The site on this putative 3-methyladenine DNA glycosylase from Actinomycetota posed a mixed chemical problem: aromatic rings and a methionine lay among exposed backbone groups and many arginines, so a binder faced both nonpolar and positively charged surface. Variants of an 84-residue helical minibinder were compared against it. All structures and binding effects described here were predicted by computation, and none was measured.

Target sequence: MSIRRDVLAGPVLEVAPALLGARLTHAGVTLRLTEVEAYAGAVDPGSHAFRGRTPRTAVMFGPAGHLYVYFTYGMHFCANVVTGPEGQASAVLLRAGEVVAGHEVAAARRPGVRERDWARGPARLARTLAFGRDENGLDLLDPAGPGRLEPPAEPPPTGAVRTGPRVGVSGPGGDGDDFPWRFWLADEPTVSVYRPAVRRRRD

Starting binder: MSEAEIMEQVHALEDEILKALMAVLTPEEREEFIRAGEDVDDSPDETKRAFYELIRKLLRRHRDYPEALRALKLLDELMRKYFR

In silico complex, binder last:
Amino acid sequence: MSIRRDVLAGPVLEVAPALLGARLTHAGVTLRLTEVEAYAGAVDPGSHAFRGRTPRTAVMFGPAGHLYVYFTYGMHFCANVVTGPEGQASAVLLRAGEVVAGHEVAAARRPGVRERDWARGPARLARTLAFGRDENGLDLLDPAGPGRLEPPAEPPPTGAVRTGPRVGVSGPGGDGDDFPWRFWLADEPTVSVYRPAVRRRRD
Amino acid sequence: MSEAEIMEQVHALEDEILKALMAVLTPEEREEFIRAGEDVDDSPDETKRAFYELIRKLLRRHRDYPEALRALKLLDELMRKYFR
């Protein structure tokens, strides 16, 4: 069964950890999510929507359960699931997962890459699931659509969800005390390596 | 200027540089470039610097194209902003 839209329309800090273990299917590959990050829009200096709505961020203000895909470094994309009520911009960045179906497709798409590393990081994840510009705005809850987001097959073990600072977020939004908004499953080898952003203060 | 504002300027320069690269790169060079960039956002400064040096190398191979020459200037500006 697909995840209900009203669940994804909830607060991003509740939705994000609930997406751990969820299965995301696109382009012949199914990924079990092992690491995500929450971005809370106008109250979050790390969010693309911190300063409001732009053509780039418009999808974040739309209905929950849609992909927000953006283009960044090295001709790669990062994919987010839109959360919260329509008109408020929040989203969960999909950072890492384990391929659980479509291994032969993933291998062909990712030649020379170890299976553990196929979707170990947001750009790798987007490439393995074939998310690009055309998938920006895709409704993951549409049963007739090319993508599908399903609840975890089993709930995570008690105490398996870990939290910490977001990877690569500059400025106040990267602070681990104020914004411990990266969520991952303990002991999962597909979880990405934490690297803090380079910190530069203007003096 | 805040960190967020500096990074928006860096992203805008990057977008312009990427357009120039796509105009001049061979298919083989494009694949090399895509692989090199997969972890850049999450990487330490050494890896980020190496990635931008790869971009410089690729642009220099194609410097007969005006797009590449312009992008080399933009890359210098990007690196000044990013690696202060």

Each mutant was made from the parent, meaning the best design up to that point, and compared with it. All swaps were in the binder.

D41Y replaced an aspartate in helix 2 of the starting design, which had no reliable placement on the target and thus no assignable contacts. Predicted binding was essentially unchanged. The mutant could not be placed either, and the parent was kept.

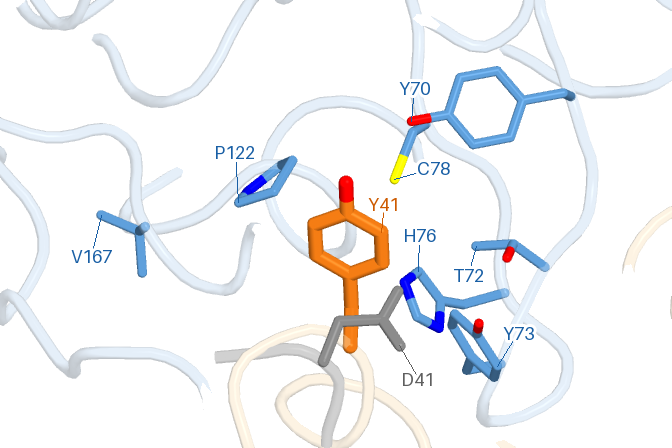
D41Y is shown near target Y70, T72, Y73 and H76, with the old side chain gray, the new one orange and target residues blue. The close-ups each come from a single predicted structure, whose polar contacts are dashed; the text follows the consensus of the predictions, so the two can differ.

D42E lengthened the neighboring acid, whose partners were likewise unknown. The swap was computed to be neutral and was not retained. The binding mode remained uncertain, leaving no contacts to interpret.

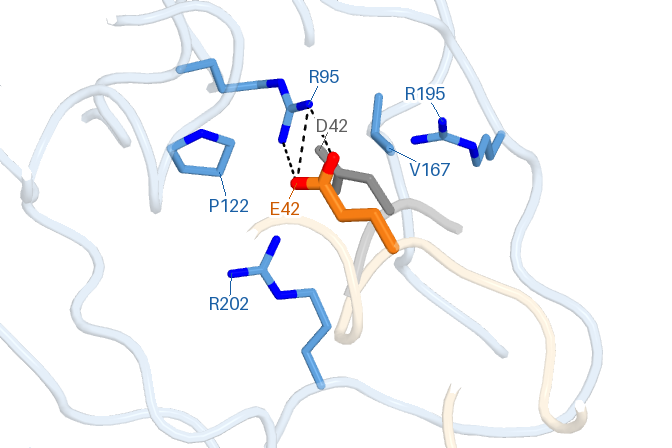
D42E is shown with target R95, P122 and V167.

I55V shortened an isoleucine in helix 3, again without defined contacts. Predicted binding was far stronger, and the mutant became the parent. The binder now adopted a well-defined pose, with V55 against target M75. Removing a methyl group may have made room for the methionine while keeping its surroundings nonpolar, although there was no reliable earlier pose for comparison.

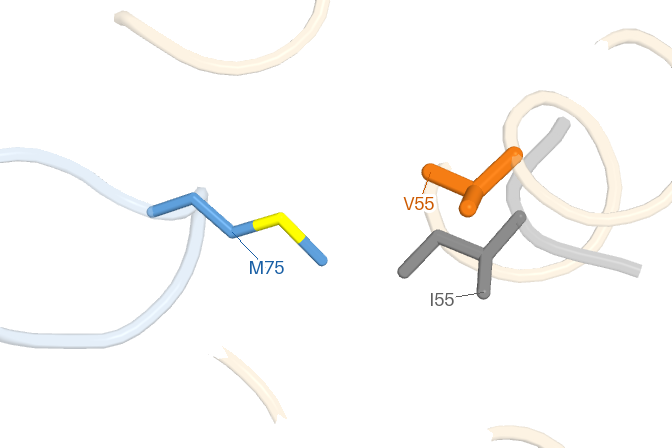
I55V is shown with target M75.

D15Y replaced a helix 1 aspartate that touched target F71 and formed a salt bridge with target R133. The swap was computed to be favorable and was carried forward. Y15 lay against both residues, while binder D45 lost its contact and salt bridge with target R199. A broad ring beside a phenylalanine and an arginine probably offered enough packing to outweigh the lost charge pairs.

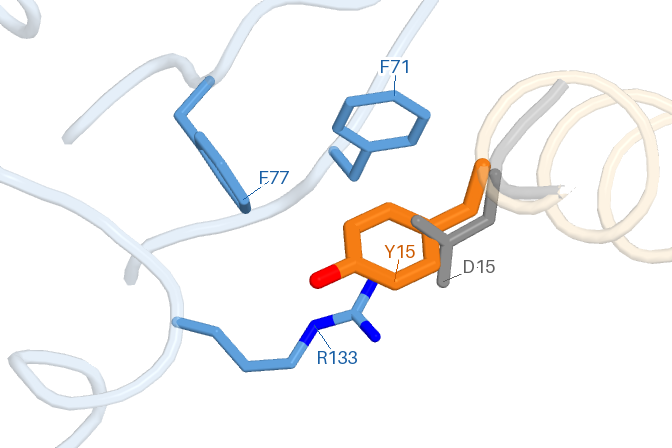
D15Y is shown with target F71, F77 and R133.

D41P+P44E changed an aspartate that hydrogen-bonded to target T72 and rested against T72 and Y73, together with a loop proline that contacted target V198. Predicted binding was much weaker, so the parent stood. P41 only grazed target S170, E44 found no stable partner, and the binder shifted, losing hydrogen bonds to target G74 and H76. Proline may have distorted helix 2, but neither swap was isolated.

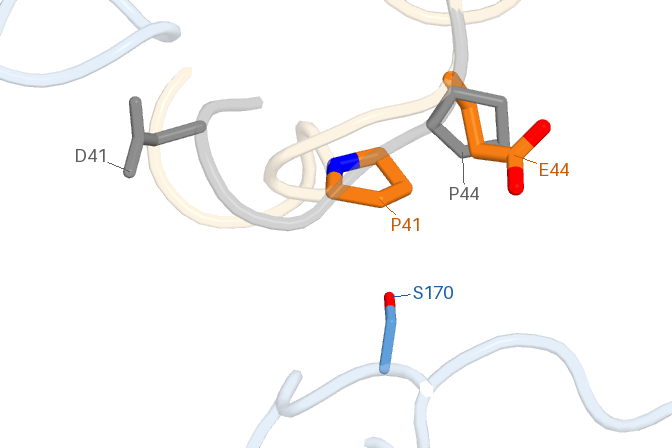
D41P+P44E is shown with target S170, with the old binder laid onto the new pose.

E38D+Y52F shortened a helix 2 glutamate, which bonded to target H76 through its backbone and paired with target R110 and R124, and removed the hydroxyl from a helix 3 tyrosine that brushed target Y73 and M75. With stronger predicted binding, this mutant became the parent. D38 kept the backbone bond and salt bridges and added a side-chain hydrogen bond to H76, while F52 only skimmed M75. The shorter acid plausibly fitted better, though the gain could be assigned only to the pair.

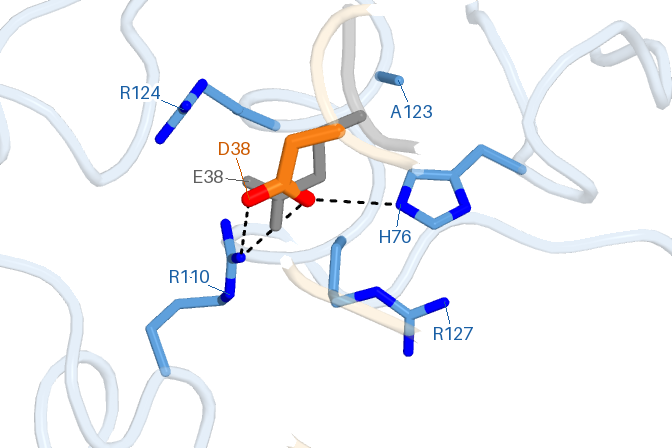
E38D is shown with target H76, R110 and R124.

I34Y+D41Y placed two tyrosines in helix 2. Binder I34 had leaned on target R127 and bonded through its backbone to target H76, and binder D41 had engaged target T72 and Y73. The combination was computed to be strongly unfavorable and was dropped. Y34 kept only the R127 contact, Y41 hydrogen-bonded to target Y70 instead of T72, and binder D38 lost its bonds to H76. The added bulk probably disturbed how the helix sat.

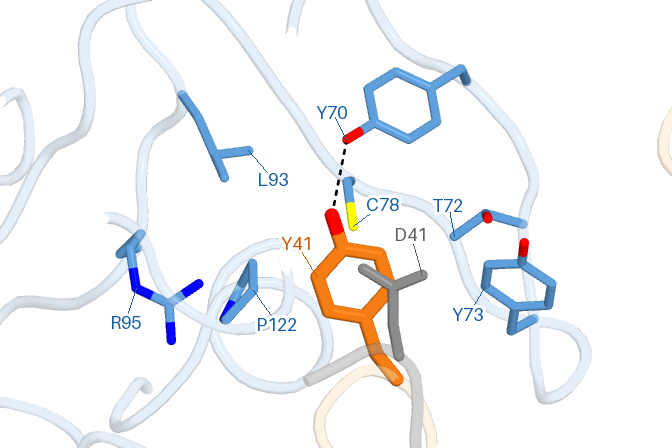
D41Y is shown with target Y70, T72, C78 and P122.

Y15E+F83W exchanged the tyrosine lying against target F71 and R133 and a loop phenylalanine in marginal contact with target R200. Predicted binding fell sharply, and neither swap was kept. E15 touched F71 and formed a salt bridge with R133, whereas W83 made no lasting contact. This agreed with the earlier preference for tyrosine over an acid at position 15, although F83W may have contributed.

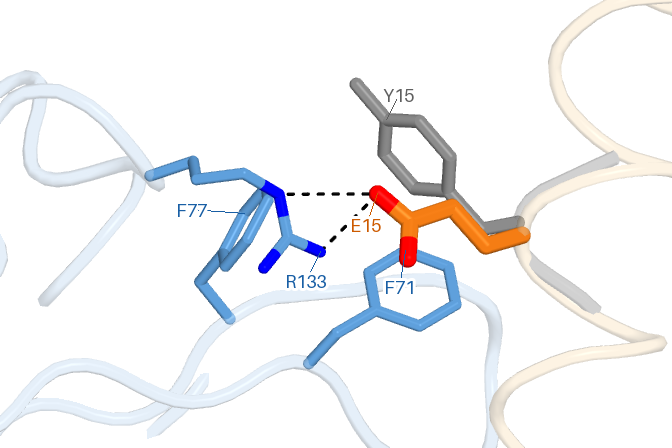
Y15E is shown with target F71, F77 and R133.

K48R altered a helix 3 lysine that lay along target Y73. The mutant was predicted to bind far more weakly and was set aside. R48 gave up that contact and sat close to target R200, and binder contacts with target M75, H76 and P111 were lost elsewhere. Lost packing and repulsion between like charges were the likely costs.

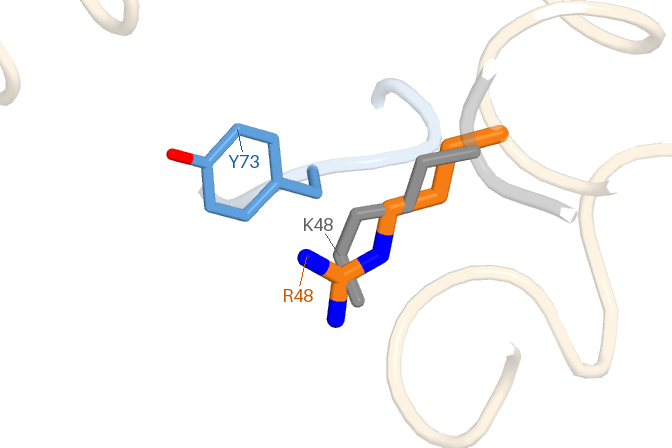
K48R is shown with target Y73.

R84E reversed the charge of the binder's terminal residue, which sat near target R202. Predicted binding hardly moved, and the parent was retained. E84 had no persistent partner, suggesting that the terminus was too mobile or solvent-exposed for its charge to matter much.

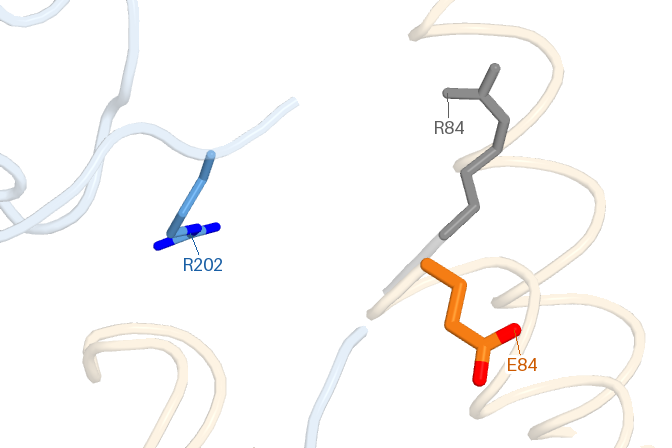
R84E is shown with target R202.

H11Y+D38E enlarged a helix 1 histidine resting on target T72 and Y73 and lengthened the aspartate that engaged target H76, R110 and R124. Computed to be highly unfavorable, the pair was discarded. Y11 kept the old contacts and reached target R56, while E38 held its salt bridges but lost the hydrogen bonds to H76. That loss fitted a preference for the shorter acid, but a cost from Y11 could not be excluded.

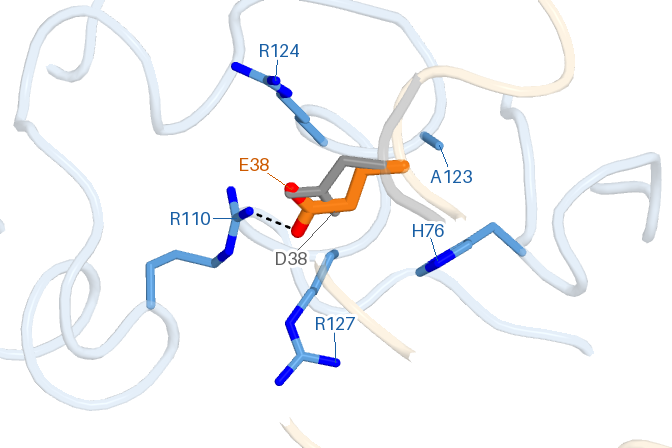
D38E is shown with target H76, R110 and R124.

R35V removed a helix 2 arginine that hydrogen-bonded to the backbone of target P111 and touched target V113. Predicted binding was about the same, and the parent stayed. In a shifted pose, V35 met target R124, and helix 1 gained contacts with target F71, Y73 and F77. These may have offset losses at target M75, H76 and P111.

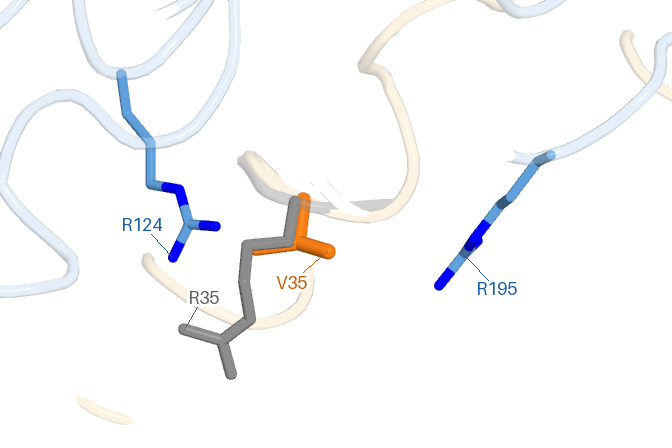
R35V is shown with target R124 and R195, with the old binder laid onto the new pose.

V40N put an amide in place of a helix 2 valine nestled against target Y73 and G74. Much weaker binding was predicted, and the swap was rejected. N40 touched only G74, and binder L18 and I34 lost their respective contacts with target M75 and H76. A polar group probably paid to shed water here without gaining a hydrogen bond to the target.

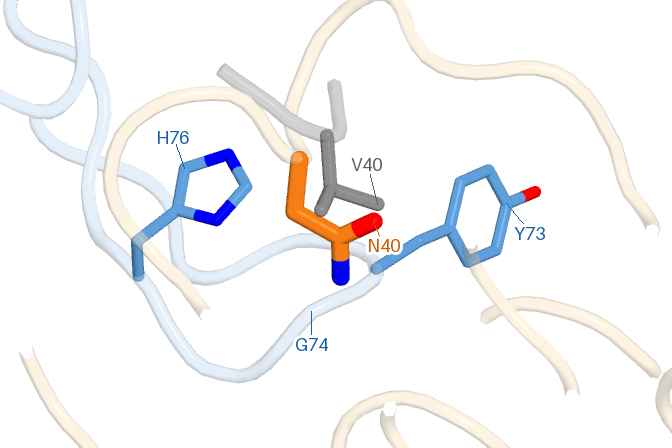
V40N is shown with target Y73, G74 and H76.

V40Y put an aromatic ring at the same position beside target Y73 and G74. This swap was also computed to be strongly unfavorable and was not kept. Y40 retained both contacts and reached target H76, yet the same L18 and I34 interactions disappeared. The ring was probably too large to fit without displacing its neighbors.

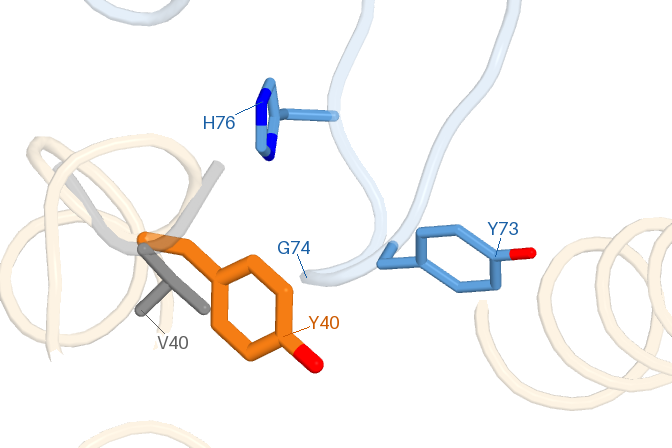
V40Y is shown with target Y73, G74 and H76.

P44F replaced the loop proline, which in this parent only brushed target V198. Predicted binding was far weaker, and proline was retained. The mutant could not be placed reliably. So light a contact did not explain the loss, but proline may have shaped the turn between helices 2 and 3.

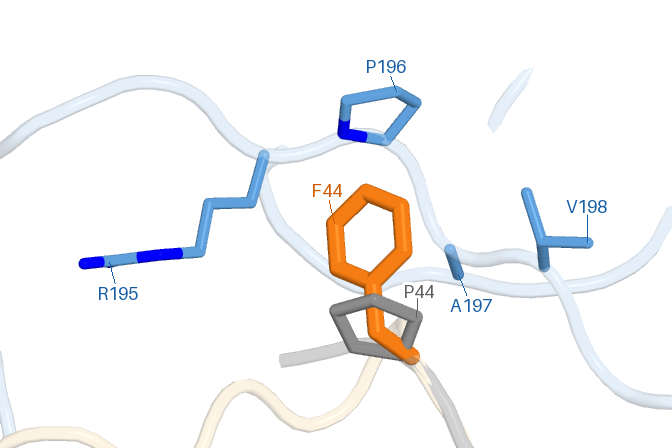
P44F is shown with target R195, P196, A197 and V198, with the mutant laid onto the parent's pose.

D39A+F51H changed a helix 2 aspartate paired with target R124 and a helix 3 phenylalanine covering target G74 and M75. The pair was computed to be very unfavorable and went no further. No well-defined pose remained. Removing the salt bridge, placing a more polar ring beside the methionine, or both could have been responsible.

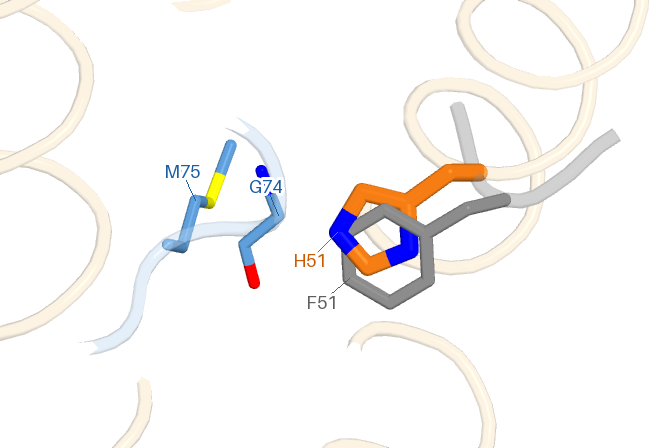
F51H is shown with target G74 and M75.

D41T exchanged the aspartate that hydrogen-bonded to target T72 and contacted target Y73. Predicted binding weakened greatly, leaving the parent in place. T41 made only glancing contacts and lacked that hydrogen bond, and binder D38 lost its backbone bond to target H76. The branched threonine apparently could not reproduce the geometry of the carboxylate.

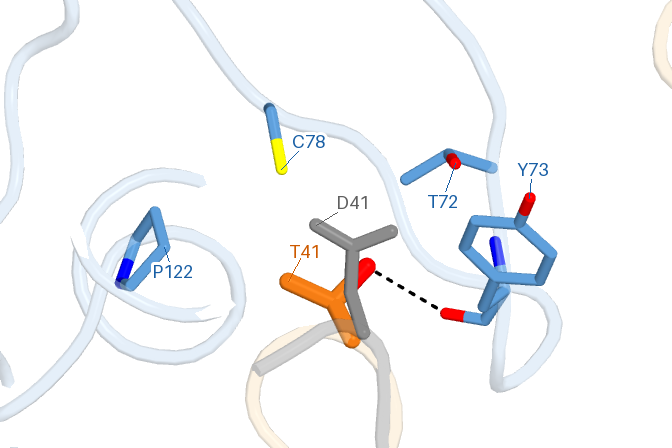
D41T is shown with target T72, Y73, C78 and P122.

The best design overall carried D15Y+E38D+Y52F+I55V. It had a confidently modelled interface and was predicted to bind far more strongly than the start.

Final binder: MSEAEIMEQVHALEYEILKALMAVLTPEEREEFIRAGDDVDDSPDETKRAFFELVRKLLRRHRDYPEALRALKLLDELMRKYFR

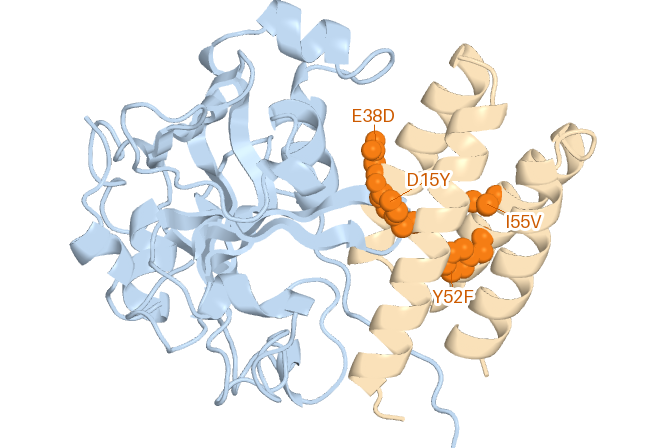
The final complex is shown with the target pale blue, the binder pale orange and side chains that differ from the start as orange spheres.

Taken together, the predictions favored a nonpolar cradle for target M75, formed by binder I17, L18, F33, F51 and V55, with valine much preferred to isoleucine at 55. Along target F71 to G74, they favored tyrosine over an acid at binder position 15, a compact valine at 40, a hydrogen-bonding aspartate at 41 and lysine at 48. Binder D38 and D39 met the charge of target R124, with D38 also engaging target R110 and H76, although support for these residues, as for F52, came only from paired swaps. Binder positions 35 and 84 tolerated the changes tried. The predictions argued against polar or bulky residues at 40, threonine at 41, arginine at 48 and loss of the loop proline at 44, and, less directly, against crowding helix 2 with aromatic rings.